User: What chemical problem does this site on the Strongyloididae protein-disulfide reductase pose for a nanobody?

Advisor: Its helices, strands and loops are crowded with glutamates and aspartates, with a few aromatic residues among them. Covering such a surface means displacing water from charged groups, at a cost the interface must repay. All structures and binding effects here come from computation, not measurement.

User: These are the sequences, numbered sequentially rather than by an antibody scheme.

Target: MNVQKLVNDVDLYRGEENEGKGSSILKGHVVGLYFSAGWCGPCRQFTPKLKRFYENVKKEGKKFEIIFISVDREKEDCFEYYEEKMGKWLMMDYNLDDAQSLKEQCSIQTIPSFKIVKSDGTIVVEDARSAVVDEGSDNPLALFEKWEQYAF

Starting nanobody: QVKLEESGGGSVQTGGSLRLTCAASGRIEFVLSNGWFRQAPGKEREFVSGITWSGDSTGYADSVKGRFTISRDNAKNTVDLQMNSLKPEDTAIYYCAAASSRKLVDSEEDFKYWGQGTQVTVSS

Predicted starting complex, target first:
């Protein structure tokens, strides 16, 4: 599994609904990869901030999607965390080997990690997590529009 | 898509027994606990029994304790409610419910997924 395959060639899910291939549903969208786990204290603190940012951007009609990549050790932890804490964004199917391959490609050292990517798998914002925390509450659209310029 | 289907309802005399089964299908990874609720005519829907995915924790309403037993078969993705020593007061529509929480939960708002219900009638 790599970022390009994730965002084009595999099925993505919005909760229990299969939304289909990324090449179909992500066209024209700014896409973020969110590495997270329910056991992680900092993730549980960051997730509500990311949810608020996502909802504010989507409310304004912007094309923005987030793909949750779980590093939970048990499938049940992943689905519980997503359902209880996350926004109505996308997730990849639960697979620890795929998540590990993506972590290696993206140089993930700590979680939570949030990165903005292009459809070719290029990372255009390495530390979008800090940007959401520092800028995402006061002027979410300005932050999003900056990412939009980098992604396209 | 999570779908819940109840079966095993019907009519029985006081003191009889029935076994209800709830079958889950679809993306069952979101089914992390189950419950049974019931609604008698003119009354609010009430909690009857609950069970966690692991089966480690079960709960019962006081009115059914000692008479009803909840169980789970993870291979079949089913949850059963064995109802013994039935009384006319047990007459209701019985609903299967599921939640995406591993904790034992007993409130309607904790359950996201619901079946259509099955009628249980206990006659004198």
């Amino acid at each position: 599994m790599n970022v390009q395959k994730l965002v084009n060639d595999v099925d993505l899910y919005r909760g229990e609904e299969n939304e289909g291939k990324g090449s179909s549903i992500l066209k024209g969208h700014v896409v973020g990869l969110y590495f997270s786990a329910g056991w992680c204290g900092p993730c549980r603190q960051f997730t509500p901030k990311l949810k608020r940012f996502y909802e504010n951007v989507k409310k304004e009609g912007k094309k923005f999607e987030i793909i949750f990549i779980s590093v939970d050790r048990e499938k049940e932890d992943c689905f519980e965390y997503y359902e209880e804490k996350m926004g109505k964004w996308l997730m990849m199917d639960y697979n620890l080997d795929d998540a590990q391959s993506l972590k290696e490609q993206c140089s993930i050292q700590t979680i939570p990690s949030f990165k903005i990517v292009k459809s070719d798998g290029t990372i255009v914002v390495e530390d979008a997590r800090s940007a959401v925390v520092d800028e995402g509450s006061d002027n979410p659209l300005a932050l999003f529009e900056k990412w939009e310029q980098y992604a396209f | 898509q999570v779908k819940l289907e109840e079966s095993g309802g019907g009519s029985v005399q006081t003191g009889g027994s029935l076994r209800l089964t709830c079958a889950a299908s679809g993306r069952i990874e979101f089914v992390l606990s189950n419950g049974w609720f019931r609604q008698a005519p003119g009354k609010e829907r009430e909690f009857v029994s609950g069970i966690t995915w692991s089966g480690d924790s079960t709960g019962y309403a006081d009115s059914v304790k000692g008479r009803f037993t909840i169980s789970r078969d993870n291979a079949k993705n089913t949850v059963d409610l064995q109802m013994n020593s039935l009384k006319p007061e047990d007459t209701a529509i019985y609903y299967c419910a599921a939640a995406s929480s591993r904790k034992l939960v007993d409130s309607e708002e904790d359950f996201k997924y619901w079946g259509q219900g099955t009628q249980v009638t206990v006659s004198s």

The first trial changes the binder's phenylalanine 30 to isoleucine in CDR1 and serine 101 to threonine in CDR3. What happens?

Advisor: Predicted binding is weaker. Both new side chains are beta-branched, and an aromatic ring is lost, but neither mutation can be blamed individually. Neither the start nor the variant docks reliably, so contacts offer no explanation.

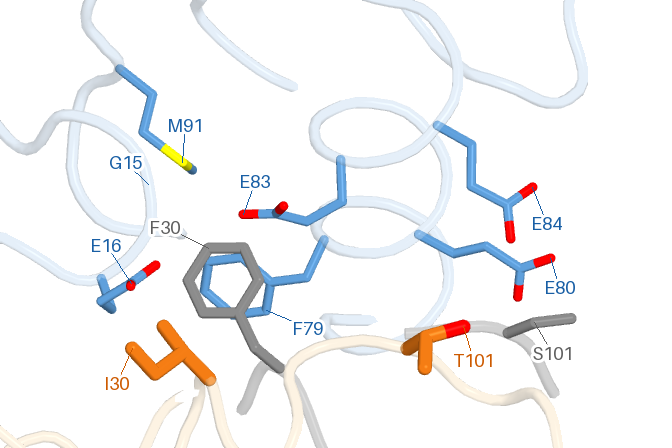
Phenylalanine 30 to isoleucine and serine 101 to threonine, with old side chains gray, new ones orange and target residues blue, including Phe79, Glu80 and Glu84. Only one of the repeated predictions is pictured each time, with dashes for its possible hydrogen bonds; the text goes by what most predictions agree on, which may be fewer bonds.

User: What about glutamate 29 to glutamine, in CDR1?

Advisor: The mutation is predicted to be neutral. Removing a negative charge might seem useful against an acidic target, but the binder's placement stays uncertain, and the start remains the best design so far.

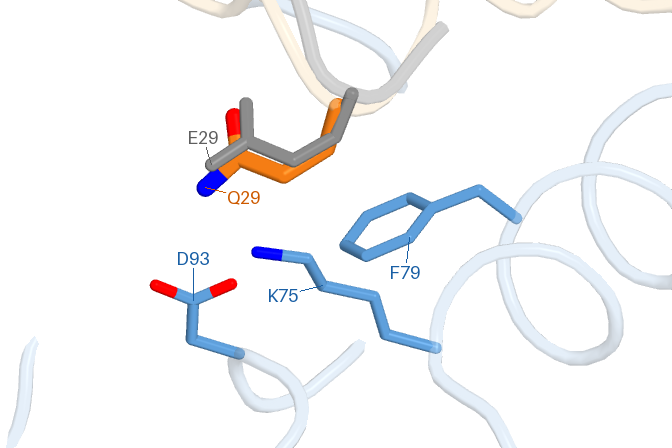
Glutamate 29 to glutamine, with the target's Lys75, Phe79 and Asp93.

User: And arginine 27 to asparagine with leucine 32 to valine, both in CDR1?

Advisor: Together they are expected to hurt. A positive charge goes and a hydrophobic side chain shrinks, but with no dependable binding geometry, it is unclear which matters.

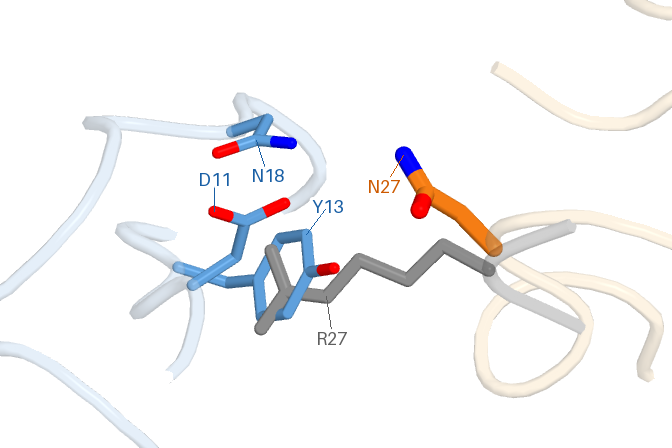
Arginine 27 to asparagine, with the old binder overlaid on the new pose and the target's Asp11, Tyr13 and Asn18.

User: How does serine 100 to asparagine fare in CDR3?

Advisor: The predicted effect is negative. A larger polar side chain may be harder to accommodate here, though the docking is too uncertain to show why.

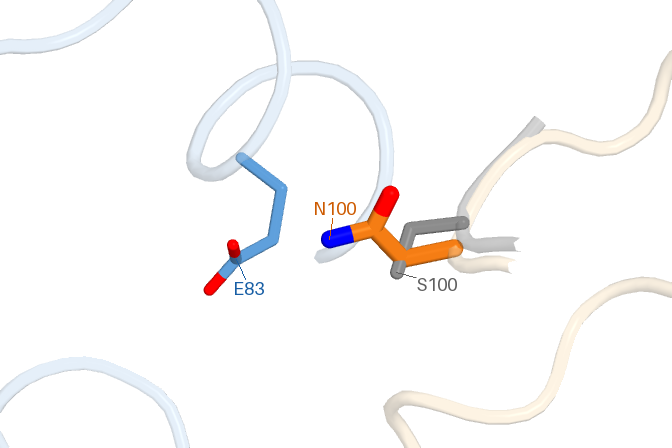
Serine 100 to asparagine, with the target's Glu83.

User: Next door, what does serine 101 to glycine do?

Advisor: This variant is predicted to bind more weakly. Glycine can make a loop more flexible and costlier to order, but that is conjecture while the binder has no settled position.

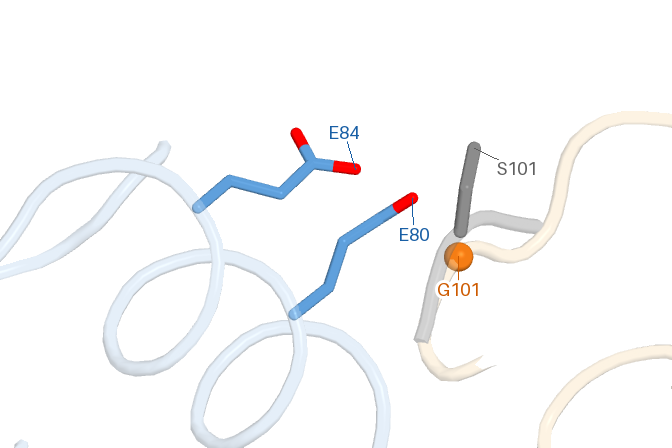
Serine 101 to glycine, with the target's Glu80 and Glu84.

User: What about serine 100 to alanine?

Advisor: Predicted binding is stronger, and this becomes the best design so far. The binder now docks in a defined way, with Ala100 resting against the target's Glu83. Since asparagine went the other way, the position seems to prefer a small nonpolar group, perhaps because it leaves no polar side chain to strip of water.

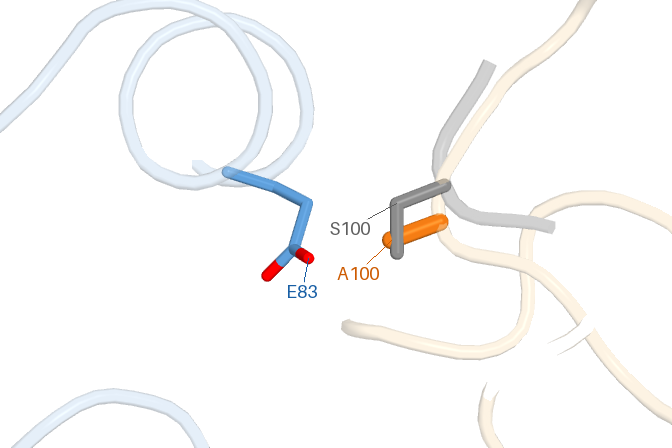
Serine 100 to alanine, with the target's Glu83.

User: On that design, what follows from phenylalanine 30 to leucine with arginine 102 to serine, in CDR3?

Advisor: The pair is predicted to be strongly deleterious. Phe30 lies against the target's Gly15, Glu16, Phe79 and Tyr82. Arg102 forms salt bridges with the target's Asp77 and Glu80, and also meets Glu80 through packing and a backbone hydrogen bond. With both replaced, reliable docking disappears, and either loss could be responsible.

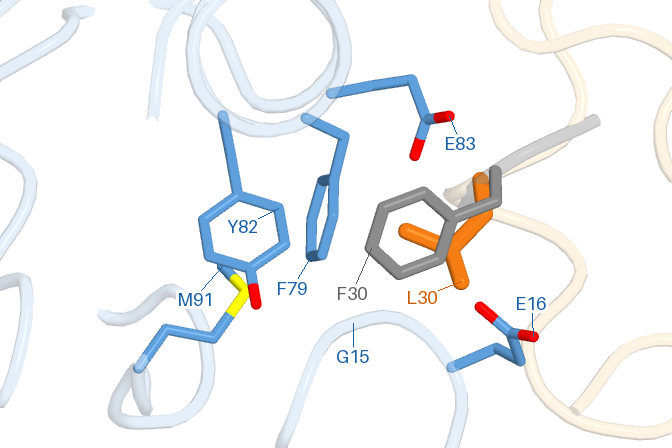
Phenylalanine 30 to leucine, overlaid on the earlier design's pose, with the target's Gly15, Glu16, Phe79 and Tyr82.

User: And phenylalanine 30 to glycine alone?

Advisor: Predicted binding is much weaker, and the docking again becomes uncertain. This isolates position 30: its ring probably anchors CDR1 by covering the patch around the target's Phe79 and Tyr82, which glycine cannot do.

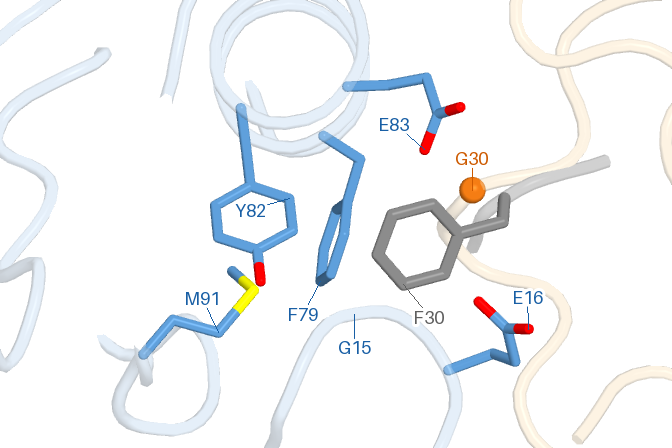
Phenylalanine 30 to glycine, overlaid on the earlier design's pose, with the target's Gly15, Glu16, Phe79 and Tyr82.

User: What does arginine 102 to lysine do?

Advisor: It is expected to help, and it is carried forward. Lys102 keeps the salt bridge to the target's Asp77, along with the packing and backbone hydrogen bond at Glu80. It gives up the Glu80 salt bridge but adds packing against the target's Glu76. The slimmer cation may fit better among these carboxylates.

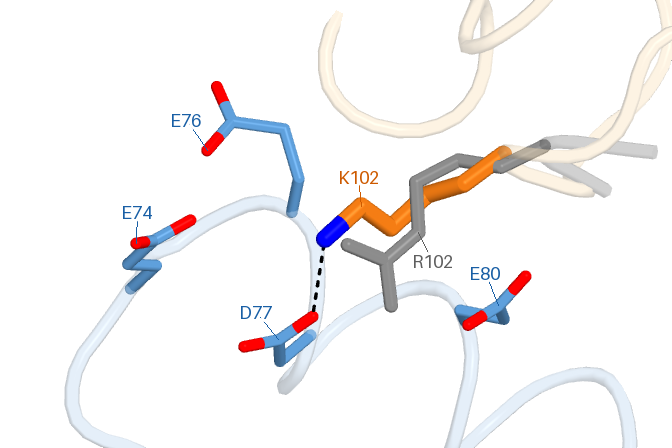
Arginine 102 to lysine, with the target's Glu74, Glu76, Asp77 and Glu80.

User: Further along CDR3, what about lysine 112 to leucine?

Advisor: The predicted effect is strongly negative. Lys112 makes salt bridges with the target's Glu16 and Glu83, whereas the leucine variant has no trustworthy placement. These acids likely need a positive partner, which a hydrocarbon cannot supply.

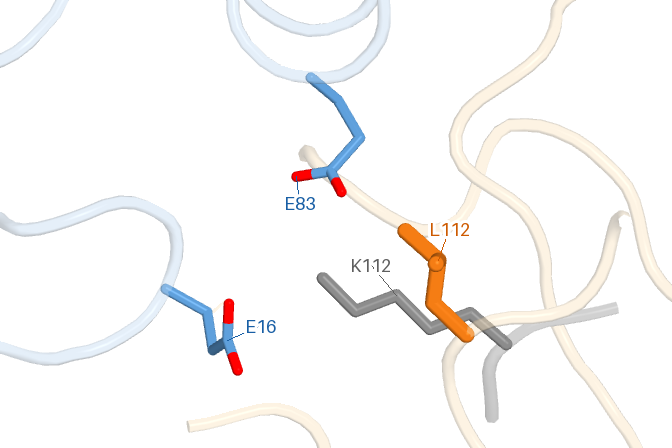
Lysine 112 to leucine, with the target's Glu16 and Glu83.

User: And its neighbor, tyrosine 113 to arginine?

Advisor: The variant is predicted to bind more tightly and becomes the best design so far. Tyrosine only leans on the target's Glu16, while arginine forms salt bridges with Glu16 and Glu83. The binder's framework Val2 also gains packing and a backbone hydrogen bond with Glu16. In exchange, the binder's Lys112 loses its Glu16 bridge, and its Glu29 leaves the target's Lys75. Arginine appears to be taking over the pairing with these acids.

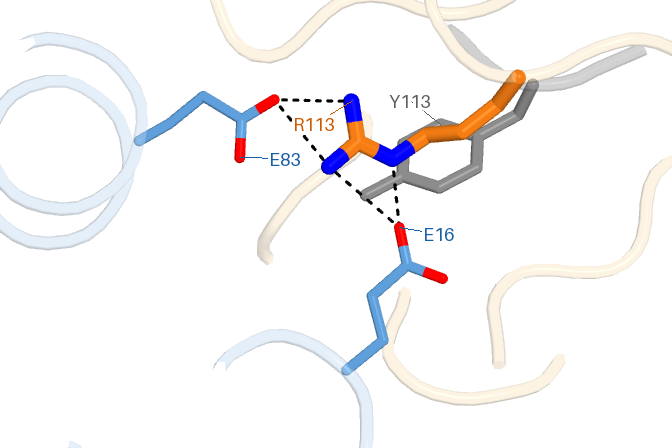
Tyrosine 113 to arginine, with the target's Glu16 and Glu83.

User: What happens with aspartate 106 to arginine, also in CDR3?

Advisor: Predicted binding is essentially unchanged, so Asp106 stays. Neither side chain makes lasting contact with the target, which suggests that positive charge does little without an acid in reach.

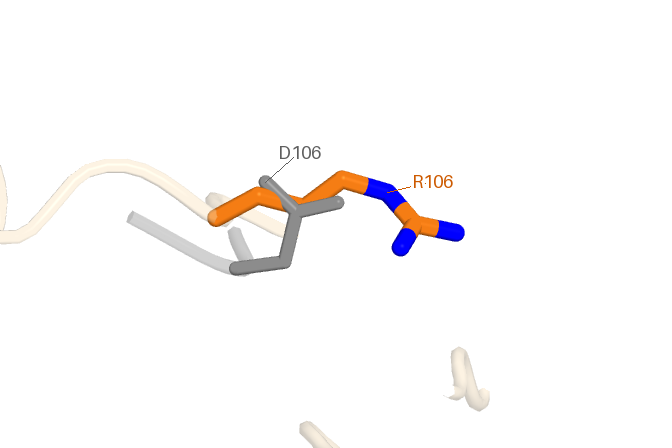
Aspartate 106 to arginine, with no target residue close enough to be drawn.

User: How about threonine 52 to isoleucine in CDR2, with serine 101 to lysine?

Advisor: The combination is predicted to be beneficial, and both mutations are kept. Ser101 only grazes the target's Glu80 and Glu84, whereas Lys101 forms a salt bridge with Glu84. Position 52 has no persistent target contact before or after. In CDR1, Glu29 returns to the target's Lys75, and Phe30 reaches the target's Glu83. The new salt bridge is a plausible cause, but this trial cannot separate the mutations.

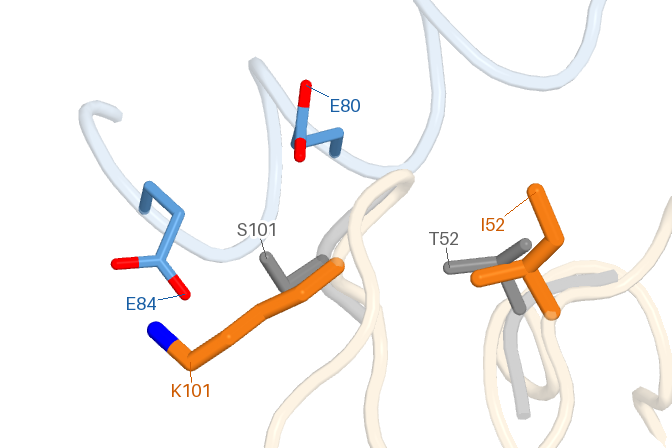
Serine 101 to lysine and threonine 52 to isoleucine, with the target's Glu80 and Glu84.

User: What if arginine 113 goes back to tyrosine?

Advisor: That is expected to hurt badly. Tyrosine packs against the target's Glu16 and hydrogen-bonds to it, but arginine's salt bridges to Glu16 and Glu83 are gone, as is the binder's Val2 contact with Glu16. The binder's Lys112 steps in to pair with both acids, apparently without making up the loss.

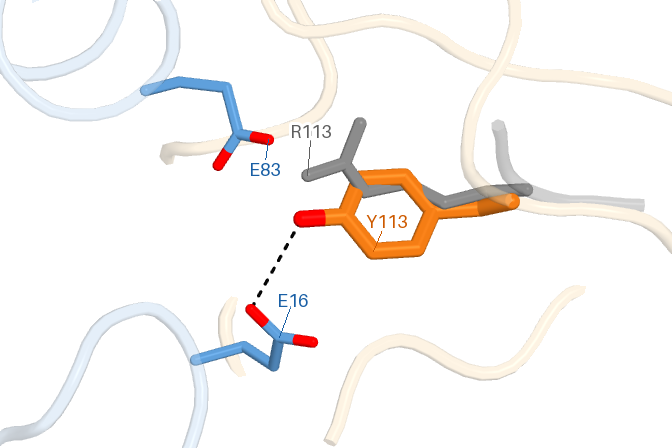
Arginine 113 to tyrosine, with the target's Glu16 and Glu83.

User: What about alanine 99 to valine, in CDR3?

Advisor: The predicted effect is positive, giving a new best design so far. Alanine has no steady hold on the target, but valine reaches its Glu83, and the binder's Ala100 gains a backbone hydrogen bond to that residue. The binder's Phe30 loses contact with Glu83, and its Leu32 with the target's Glu80. The added bulk probably seats CDR3 more snugly against the glutamate, whose methylenes offer a nonpolar surface.

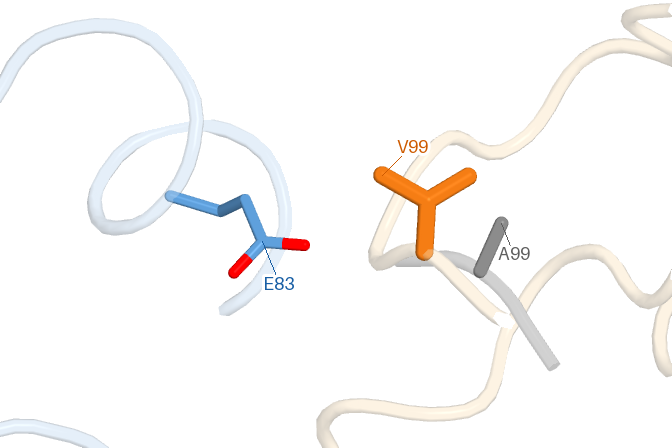
Alanine 99 to valine, with the target's Glu83.

User: How does phenylalanine 30 to glycine fare in this background?

Advisor: The variant is predicted to bind far more weakly. It still docks, but where the ring covers the target's Gly15, Glu16, Phe79 and Tyr82, glycine merely brushes Phe79. The binder's Glu29 also loses the target's Lys75, while its Gln1 gains packing on the target's Glu16. The improvements elsewhere apparently cannot replace the ring.

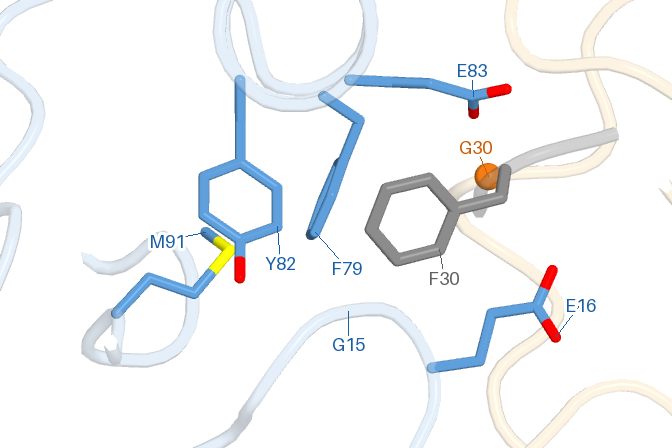
Phenylalanine 30 to glycine, with the target's Gly15, Glu16, Phe79 and Tyr82.

User: And tryptophan 53 to arginine, in CDR2?

Advisor: It is predicted to be neutral, so Trp53 stays. Tryptophan rests on the target's Glu76, which arginine hardly reaches. The binder's Ser54 gains a hydrogen bond to Glu76, and its Lys101 packs against the target's Glu84, but its Lys102 loses a salt bridge it has by now with the target's Glu74. These shifts may roughly cancel.

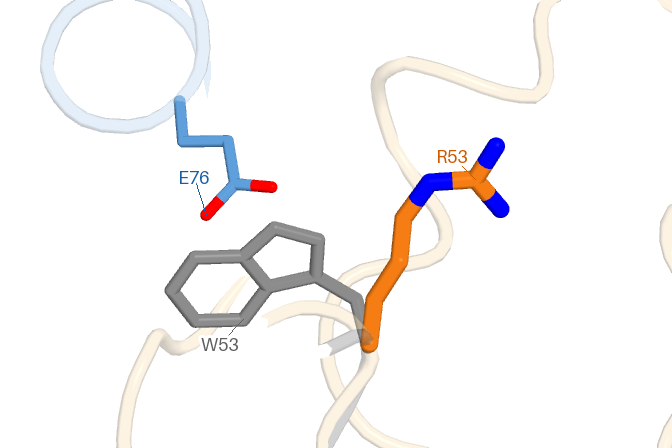
Tryptophan 53 to arginine, with the target's Glu76.

User: With Val99 in place, what does arginine 113 to tyrosine do?

Advisor: Predicted binding is again much weaker. Tyrosine packs and hydrogen-bonds at the target's Glu16, and the binder's Lys112 takes over the salt bridges to Glu16 and Glu83. However, the binder's Val2 lets go of Glu16, and its Ala100 loses the backbone hydrogen bond to Glu83. Arg113 thus seems to support neighboring contacts as well as its own.

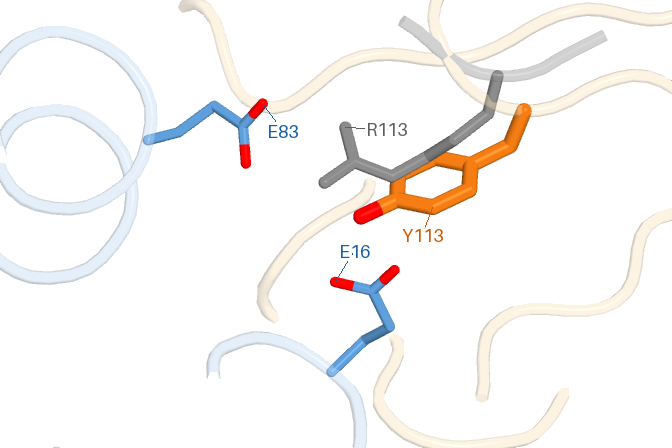
Arginine 113 to tyrosine in the Val99 design, with the target's Glu16 and Glu83.

User: Which design is best overall?

Advisor: It is the one combining threonine 52 to isoleucine, alanine 99 to valine, serine 100 to alanine, serine 101 to lysine, arginine 102 to lysine and tyrosine 113 to arginine. Its predicted binding is far stronger than the start's, with a confidently modelled interface.

Final nanobody: QVKLEESGGGSVQTGGSLRLTCAASGRIEFVLSNGWFRQAPGKEREFVSGIIWSGDSTGYADSVKGRFTISRDNAKNTVDLQMNSLKPEDTAIYYCAAVAKKKLVDSEEDFKRWGQGTQVTVSS

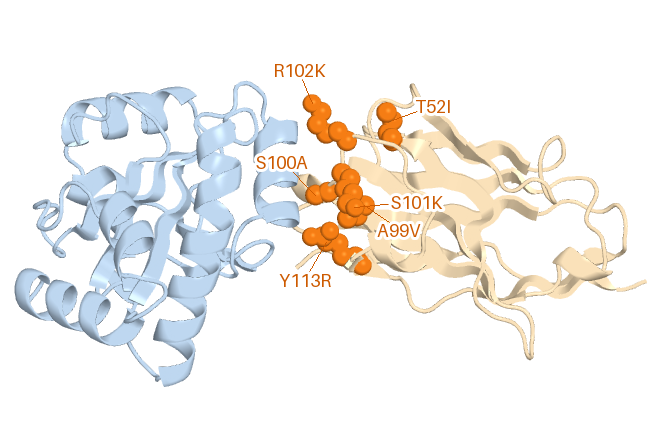
The whole final complex, with the target pale blue, the binder pale orange and side chains that differ from the start as orange spheres.

User: So what does this target want from a binder?

Advisor: The predictions favor well-placed positive charges around an aromatic anchor. The binder's Phe30 covers the target's Gly15, Glu16, Phe79 and Tyr82. Arginine at binder position 113 pairs with the target's Glu16 and Glu83, and lysine at 102 with its Glu74 and Asp77. Compact nonpolar residues, valine at 99 and alanine at 100, suit the spot against the target's Glu83.

The binder's Arg27 also bridges to the target's Asp93 and packs against Tyr13, Glu16 and Phe79, though it is never tested alone. Ile52 and Lys101 are favored only as a pair, and the Lys101 salt bridge is not among the final contacts.

The predictions argue against stripping the ring from binder position 30, placing asparagine at 100 or glycine at 101, and restoring tyrosine at 113. Leucine at 112 is also disfavored, at least while that lysine pairs with the target. Extra positive charge at 53 or 106 brings no predicted gain: it appears to pay where it can reach and pair with a carboxylate.